# Mutating a minibinder against a Blautia cold-shock protein

Target, a cold-shock protein from Blautia (possibly one domain of it): MKHLKMEKSDYKRGRINKVYGTVKYYNQQKCYGFIGTSDGKEYFFHISGLNKNYGGKPNADDNVEFKVSEPNDKGSVCAYNVKPILTLNMVRKALGKEHLHLKSKKDEYGNRVWLVLDDNNTIQTSDKGMSLEEVWDYVNDYQELLDDSMKYPCGC

Starting minibinder, 65 residues: SLSEEEKRYLKWARENPEEFREELKKAGLTDKQIDMAVEIVSEPGDPDGPPAYYVYKYIQFLLSQ

Computed backbone of the complex, before any changes:
């Protein structure tokens, strides 16, 4: 590859099936990051490799789908056509509708976990913390319960 | 985490940007790649934390292009 960022021709040479991963790191100033997969591999990406439907900039812990480029002469690959599956921006938007927000912490193994807080900073979930997917399930269950409550108004 | 040799490399690169640029140019990087690498090694961060690890990985990615 002759360029640092993904070029249009690099996209056309990709033949790899969909791969799922989690954004491990994103440098907002320099617009690069790494996506980790369940087998422990990490794939470089540049913001030019994001799918156009990526809502805002990537964050660590974003769950994504992506393609892997053809290896170059030195065997190097990168991620491109990076699509959002479940992102921090999506979760924050959903929580904000319920006047909730996130706070991160590290668990006993050093992994990032998330706490859901209300406007008084009262923790709404386990103080052990949750994965981003678990927070997403929480906020959708919360919204569903609230919506059901409004479907059956009092018989006044 | 980075080895002591890898940490010394990042420190040298940060402290000697013109020599670092020449090394990258000899390795075949473009001027744009070199500019980005120099800026990235200059970013502040915990030398034992994730930013330093990903700075090192980024430089290795550039050298593999």
């Amino acid at each position: 590859m002759k360029h640092l960022k993904m070029e249009k021709s690099d996209y056309k040479r990709g033949r790899i099936n969909k791969v799922y991963g989690t954004v491990k790191y994103y440098n907002q100033q320099k617009c690069y990051g790494f996506i980790g997969t369940s087998d422990g591999k990490e794939y470089f990406f540049h913001i030019s490799g994001l799918n156009k439907n990526y809502g805002g900039k990537p964050n660590a812990d974003d769950n994504v789908e992506f393609k892997v480029s053809e290896p170059n002469d030195k065997g190097s690959v990168c991620a491109y056509n990076v699509k959002p599956i479940l992102t921090l921006n999506m979760v924050r938007k959903a929580l904000g509708k319920e006047h909730l927000h996130l706070k991160s912490k590290k668990d006993e193994y050093g992994n990032r976990v998330w706490l859901v807080l209300d406007d008084n900073n009262t923790i709404q979930t386990s103080d052990k913390g949750m994965s981003l997917e678990e927070v997403w399930d929480y906020v959708n269950d919360y919204q569903e319960l609230l919506d059901d409550s409004m479907k059956y108004p009092c018989g006044c | 985490s980075l080895s002591e040799e890898e940490k010394r490399y990042l420190k040298w690169a940060r402290e000697n940007p013109e020599e670092f640029r020449e090394e990258l140019k000899k390795a075949g990087l473009t001027d744009k790649q070199i500019d980005m690498a120099v800026e990235i090694v200059s970013e502040p961060g915990d030398p034992d934390g994730p930013p330093a690890y990903y700075v090192y990985k980024y430089i290795q990615f550039l050298l593999s292009q």

The site centred on the target's strand residues Tyr25, Tyr32, Phe34, Glu42 and Phe44, flanked by loops carrying Lys30 and Asn72 to Cys78. The binder met it with helices 3 and 4 and the loops following them. All structures and outcomes here were computed rather than measured, and real binding may differ.

Each design mutated the reference, the best binder up to that point, and was compared with it. Residues belong to the binder unless marked as the target's.

## 1. Y54T

Y54T sharply decreased predicted affinity. Tyr54, on helix 4, had rested against target Tyr25, Phe34 and Glu42 and hydrogen-bonded to that glutamate. The mutant could not be placed reliably on the target, probably because threonine is too short to cover this aromatic surface.

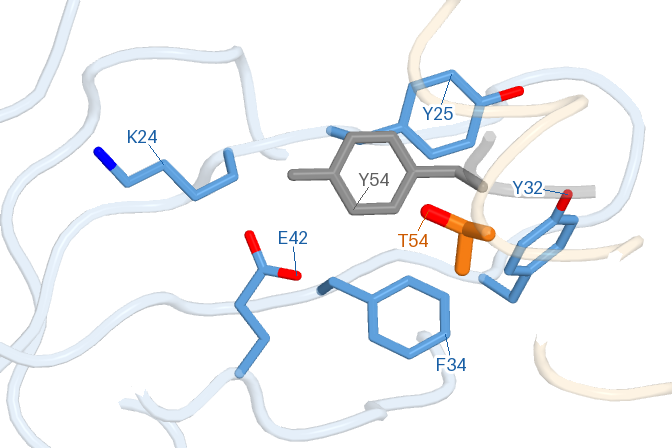
Y54T overlaid on the reference pose near target Tyr25, Phe34 and Glu42, with the old side chain gray, the new one orange and target residues blue. Here and below, any dashes link polar atoms that lie close in one sampled model; only those that persist from model to model count as bonds in the text.

## 2. I40V

With I40V, predicted binding was much stronger, and this design became the reference. On helix 3, Ile40 had touched target Lys30 and Tyr32. Valine kept only Lys30, which Met36 now reached too. Losing a methyl group may have let the helix settle better, though the contacts do not establish that.

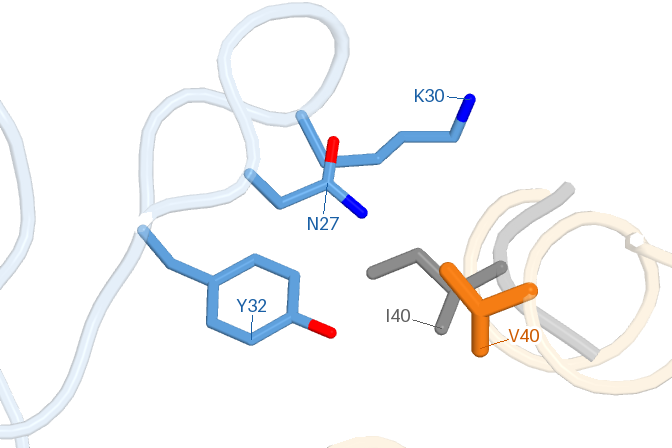
I40V beside target Asn27, Lys30 and Tyr32.

## 3. V40E and P51I

V40E with P51I left predicted affinity essentially unchanged, and neither was kept. Glu40 added hydrogen bonds to target Asn27 and Tyr32 and a salt bridge to Lys30. On helix 4, Ile51 lost proline's faint contact with target Tyr25. The cost of stripping water from glutamate may have offset its new bonds, or the two mutations may have cancelled.

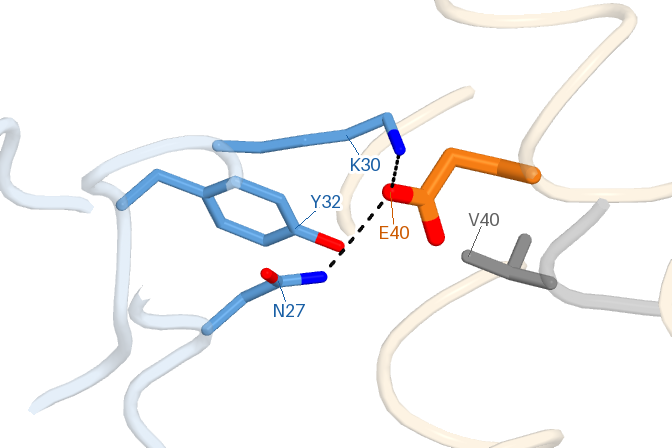
V40E beside target Asn27, Lys30 and Tyr32.

## 4. Y58L and F61L

Y58L and F61L together were expected to reduce affinity greatly. Both replaced rings on helix 4. Leu58 still touched target Tyr32 and Phe44, but Leu61 held only Phe44 and lost Cys78, while Gln65 lost its hydrogen bond to target Ser76. Leucine is hydrophobic but lacks the broad, flat face that probably suits this patch.

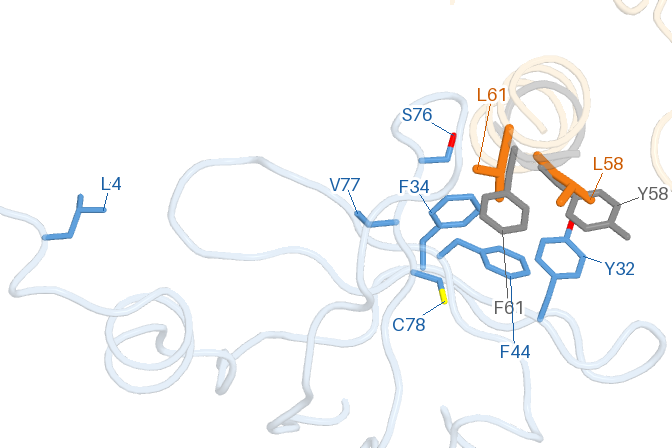
Y58L and F61L near target Tyr32, Phe44, Ser76 and Cys78.

## 5. L63K

L63K made predicted binding far weaker. Near the end of helix 4, Leu63 had only grazed target Lys74, whereas Lys63 formed a backbone hydrogen bond with it. Such a bond needs no particular side chain, and the contacts leave the drop unexplained.

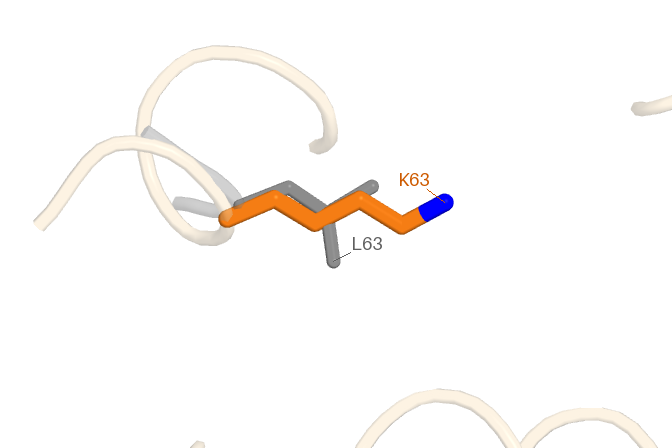
L63K, with no target residue close enough to be drawn.

## 6. F61S

Predicted affinity fell steeply with F61S. Phe61 had lain against target Phe44 and Cys78, and the serine variant had no dependable binding mode. A small polar side chain presumably left this hydrophobic patch uncovered.

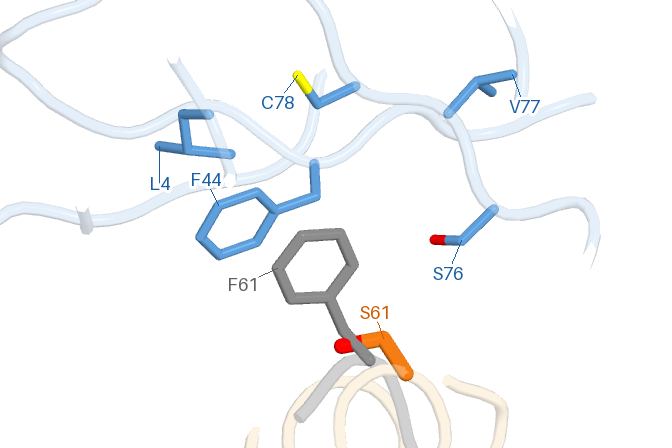
F61S overlaid on the reference pose near target Phe44, Val77 and Cys78.

## 7. A27L, M36D, Y53A and K57S

Combining A27L, M36D, Y53A and K57S greatly decreased predicted affinity. Ala27, on helix 2, had made no lasting target contact, but Met36 had touched target Lys30. On helix 4, Tyr53 had hydrogen-bonded to target Glu42, while Lys57 lay against Phe34 and formed a salt bridge with Glu42. The mutant's position was uncertain. Removing both of these partners of Glu42 is a plausible cause, but no mutation was isolated.

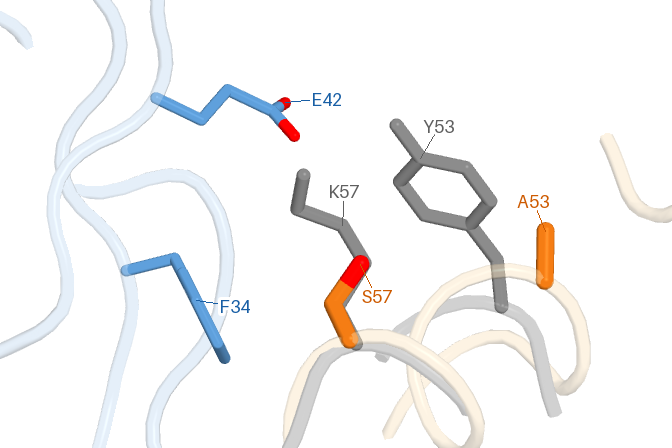
K57S and Y53A overlaid on the reference pose near target Phe34 and Glu42.

## 8. M36I and Y58F

M36I with Y58F was expected to enhance affinity, and the pair entered the reference. The partners stayed the same: target Lys30 for Ile36, and target Tyr32 and Phe44 for Phe58. Isoleucine is less flexible than methionine, and phenylalanine keeps the ring while shedding a hydroxyl that made no hydrogen bond to the target. Either could have helped.

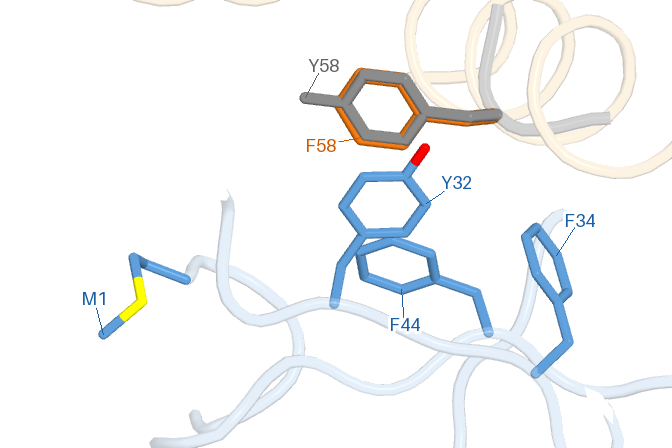
Y58F among target Met1, Tyr32, Phe34 and Phe44.

## 9. I36V and K57M

For I36V with K57M, predicted binding was much weaker. No reliable complex emerged. Valine shortened the side chain facing target Lys30. Methionine roughly matches lysine's reach toward target Phe34 but cannot form its salt bridge with Glu42, so the missing charge is a likely, unproven cause.

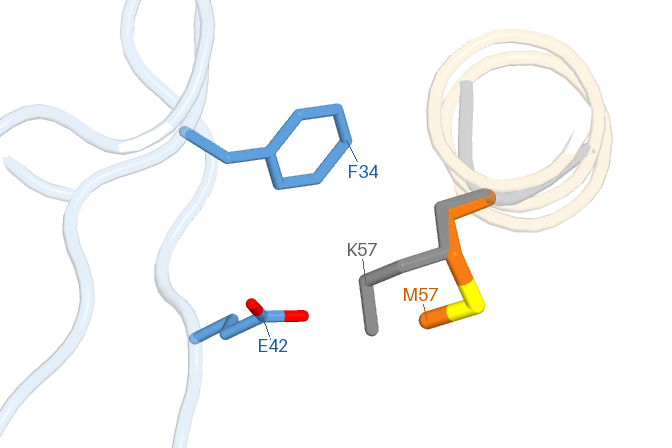
K57M overlaid on the reference pose near target Phe34 and Glu42.

## 10. I36V, E39D, V40I and Y53P

I36V, E39D, V40I and Y53P brought a large decrease in predicted affinity. The model could not settle on a placement. The first three altered the helix 3 residues surrounding target Lys30, including its salt-bridge partner Glu39. Proline removed Tyr53's hydrogen bond to target Glu42 and may have distorted helix 4. Their individual effects could not be separated.

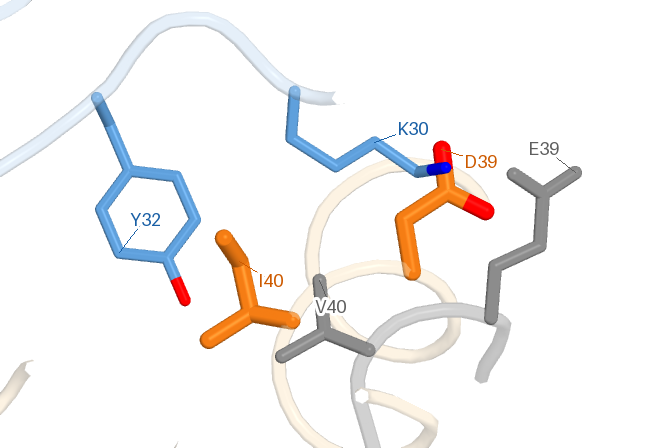
E39D and V40I overlaid on the reference pose near target Lys30 and Tyr32.

## 11. G49S, P51E, V55A and L63K

Predicted affinity increased with G49S, P51E, V55A and L63K, and all four were carried forward. Loop residue 49 and helix 4 residue 55 had no steady target contact before or after. Residue 51 still grazed target Tyr25, and residue 63 kept a backbone hydrogen bond to target Lys74. Elsewhere, Glu43 gained a salt bridge with target Lys30, suggesting an indirect adjustment. Since L63K alone had lowered predicted affinity in design 5, its effect apparently depended on the surrounding sequence.

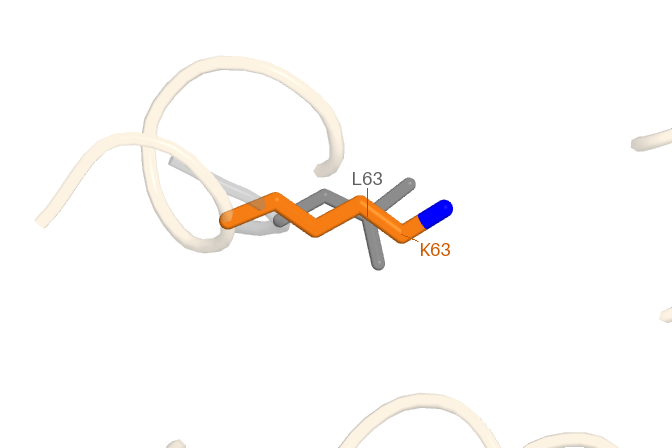
L63K, with no target residue near enough to appear.

## 12. Y54F and K57R

Y54F and K57R left predicted binding about level, so the reference stood. Phe54 lost the hydrogen bond to target Glu42 but kept its packing against Lys24, Tyr25, Phe34 and Glu42. Arg57 preserved lysine's contacts, including the salt bridge, and Tyr53 gained packing against target Glu42. This suggested that the ring at 54 and the charge at 57 mattered more than the exact residues.

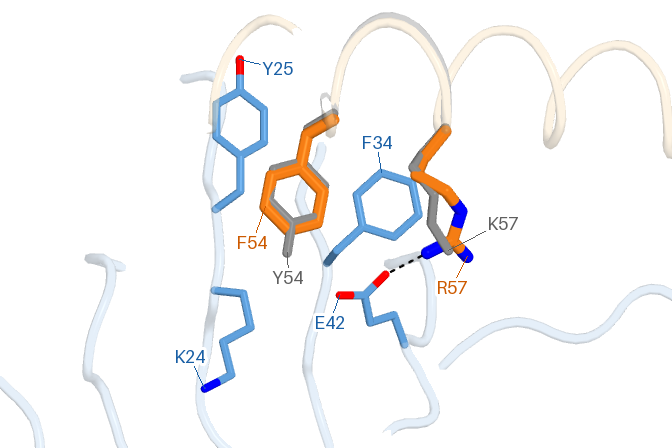
Y54F and K57R near target Lys24, Tyr25, Phe34 and Glu42.

## 13. S1Q, E43K, K57G and F58Y

S1Q, E43K, K57G and F58Y were expected to reduce affinity severely. No trustworthy arrangement was found. Ser1 had made no steady contact, but loop residue Glu43 had bonded to target Asn27 and Lys30, and a lysine there could repel Lys30. Glycine removed the salt bridge to target Glu42 and tends to loosen helices. Tyr58 restored a hydroxyl near target Leu4, Tyr32 and Phe44. The two lost salt bridges were the likeliest causes.

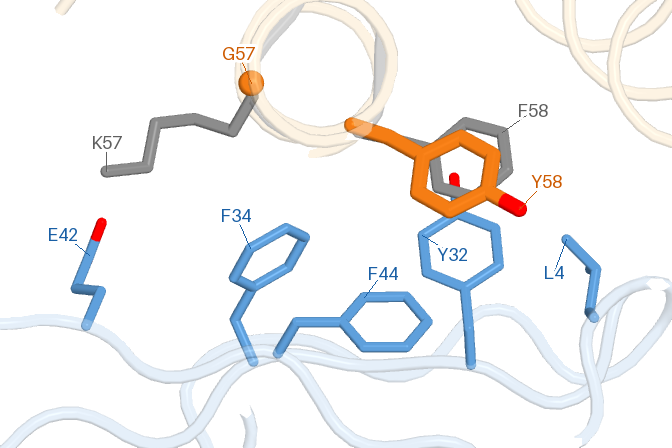
F58Y and K57G overlaid on the reference pose near target Tyr32, Phe34, Glu42 and Phe44.

## 14. K32E and Y53A

Predicted affinity held roughly steady with K32E and Y53A, which were not retained. On helix 3, residue 32 touched target His3 with either charge. Ala53 gave up the hydrogen bond to target Glu42, and Tyr54 lost contact with target Lys24. Tyr53 thus looked dispensable, pointing to the other mutations in design 7 as the source of its decline.

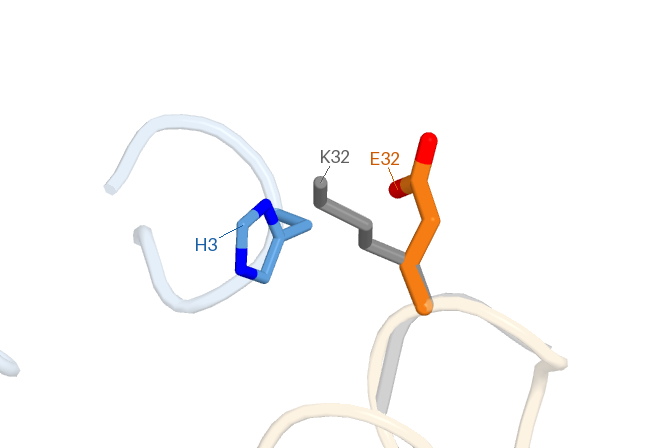
K32E beside target His3.

## 15. I36M and E39W

I36M with E39W gave weaker predicted binding. Met36 kept target Leu4 but lost Lys30, while Trp39 touched target Lys2 and Lys30 without glutamate's salt bridge. Glu51 gained packing on target Tyr25, but the hydrogen bonds from Glu43 to target Asn27 and Tyr53 to target Glu42 disappeared, as did Tyr54's contact with target Lys24. Added bulk seemed a poor exchange for these interactions.

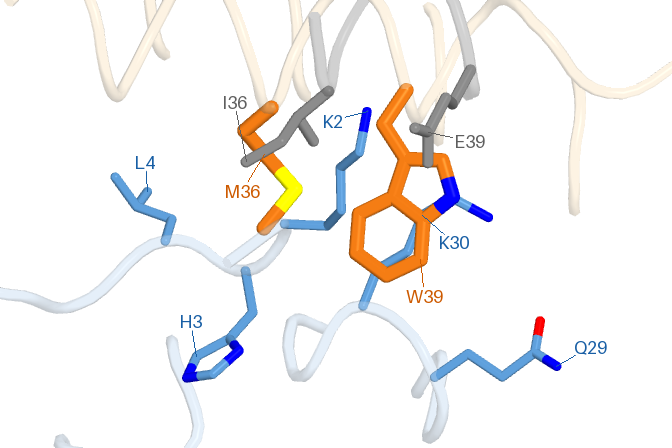
I36M and E39W near target Lys2, Leu4 and Lys30.

## 16. F61L and L62F

F61L and L62F markedly decreased predicted affinity. As in design 4, Leu61 kept target Phe44 but lost Cys78. Residue 62 merely brushed target Met1 instead of Leu4, so the neighbouring ring appeared to be no substitute. Glu51 gained packing on target Tyr25, but Ile36's contact and Glu39's salt bridge with target Lys30 were lost, along with Glu43's hydrogen bond to target Asn27.

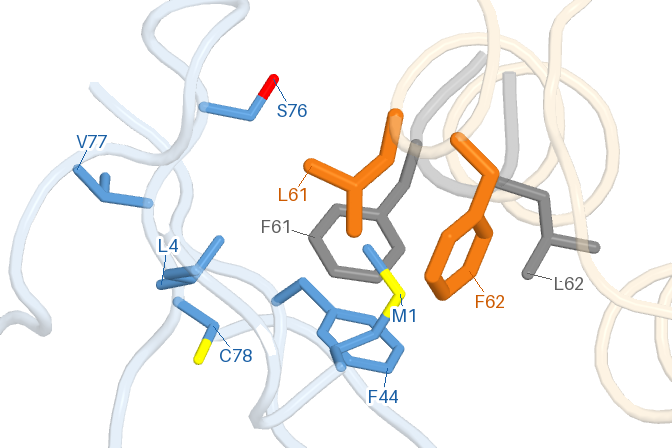
F61L and L62F near target Met1, Leu4, Phe44 and Cys78.

## What the target wants from a binder

Design 11 was the best overall, carrying M36I, I40V, G49S, P51E, V55A, Y58F and L63K. Its interface was modelled with confidence, and its predicted binding was much stronger than that of the starting binder.

Final sequence: SLSEEEKRYLKWARENPEEFREELKKAGLTDKQIDIAVEVVSEPGDPDSPEAYYAYKFIQFLKSQ

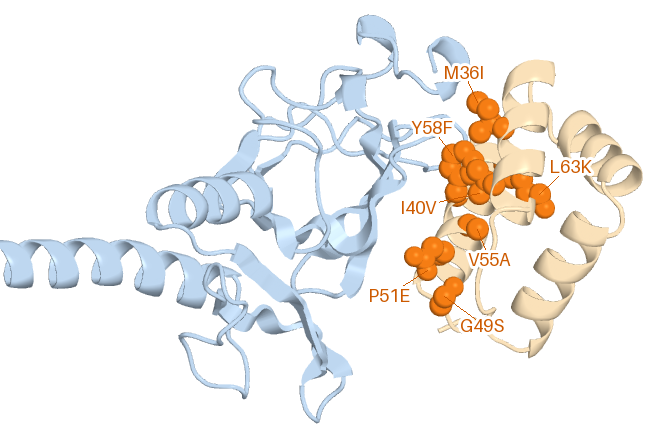
The final complex, with the target pale blue, the binder pale orange and side chains that differ from the start as orange spheres.

The predictions favored three aromatic rings on helix 4: tyrosine or phenylalanine at 54 against target Tyr25 and Phe34, Phe58 against target Tyr32 and Phe44, and Phe61 against target Phe44 and Cys78. Between them, position 57 suited lysine or arginine, paired with target Glu42.

Around target Lys30, they favored compact Ile36 and Val40 with acidic Glu39 and Glu43. Valine over isoleucine at 40 was the only gain traced to a single mutation. The binder's last three residues hydrogen-bonded to target Asn72, Lys74 and Ser76, largely through backbone, while positions 32 and 53 appeared tolerant.

The predictions argued against replacing the three rings with small or aliphatic side chains, removing the positive charge at 57, or giving up the glutamates facing target Lys30, although much of that evidence came from combined mutations.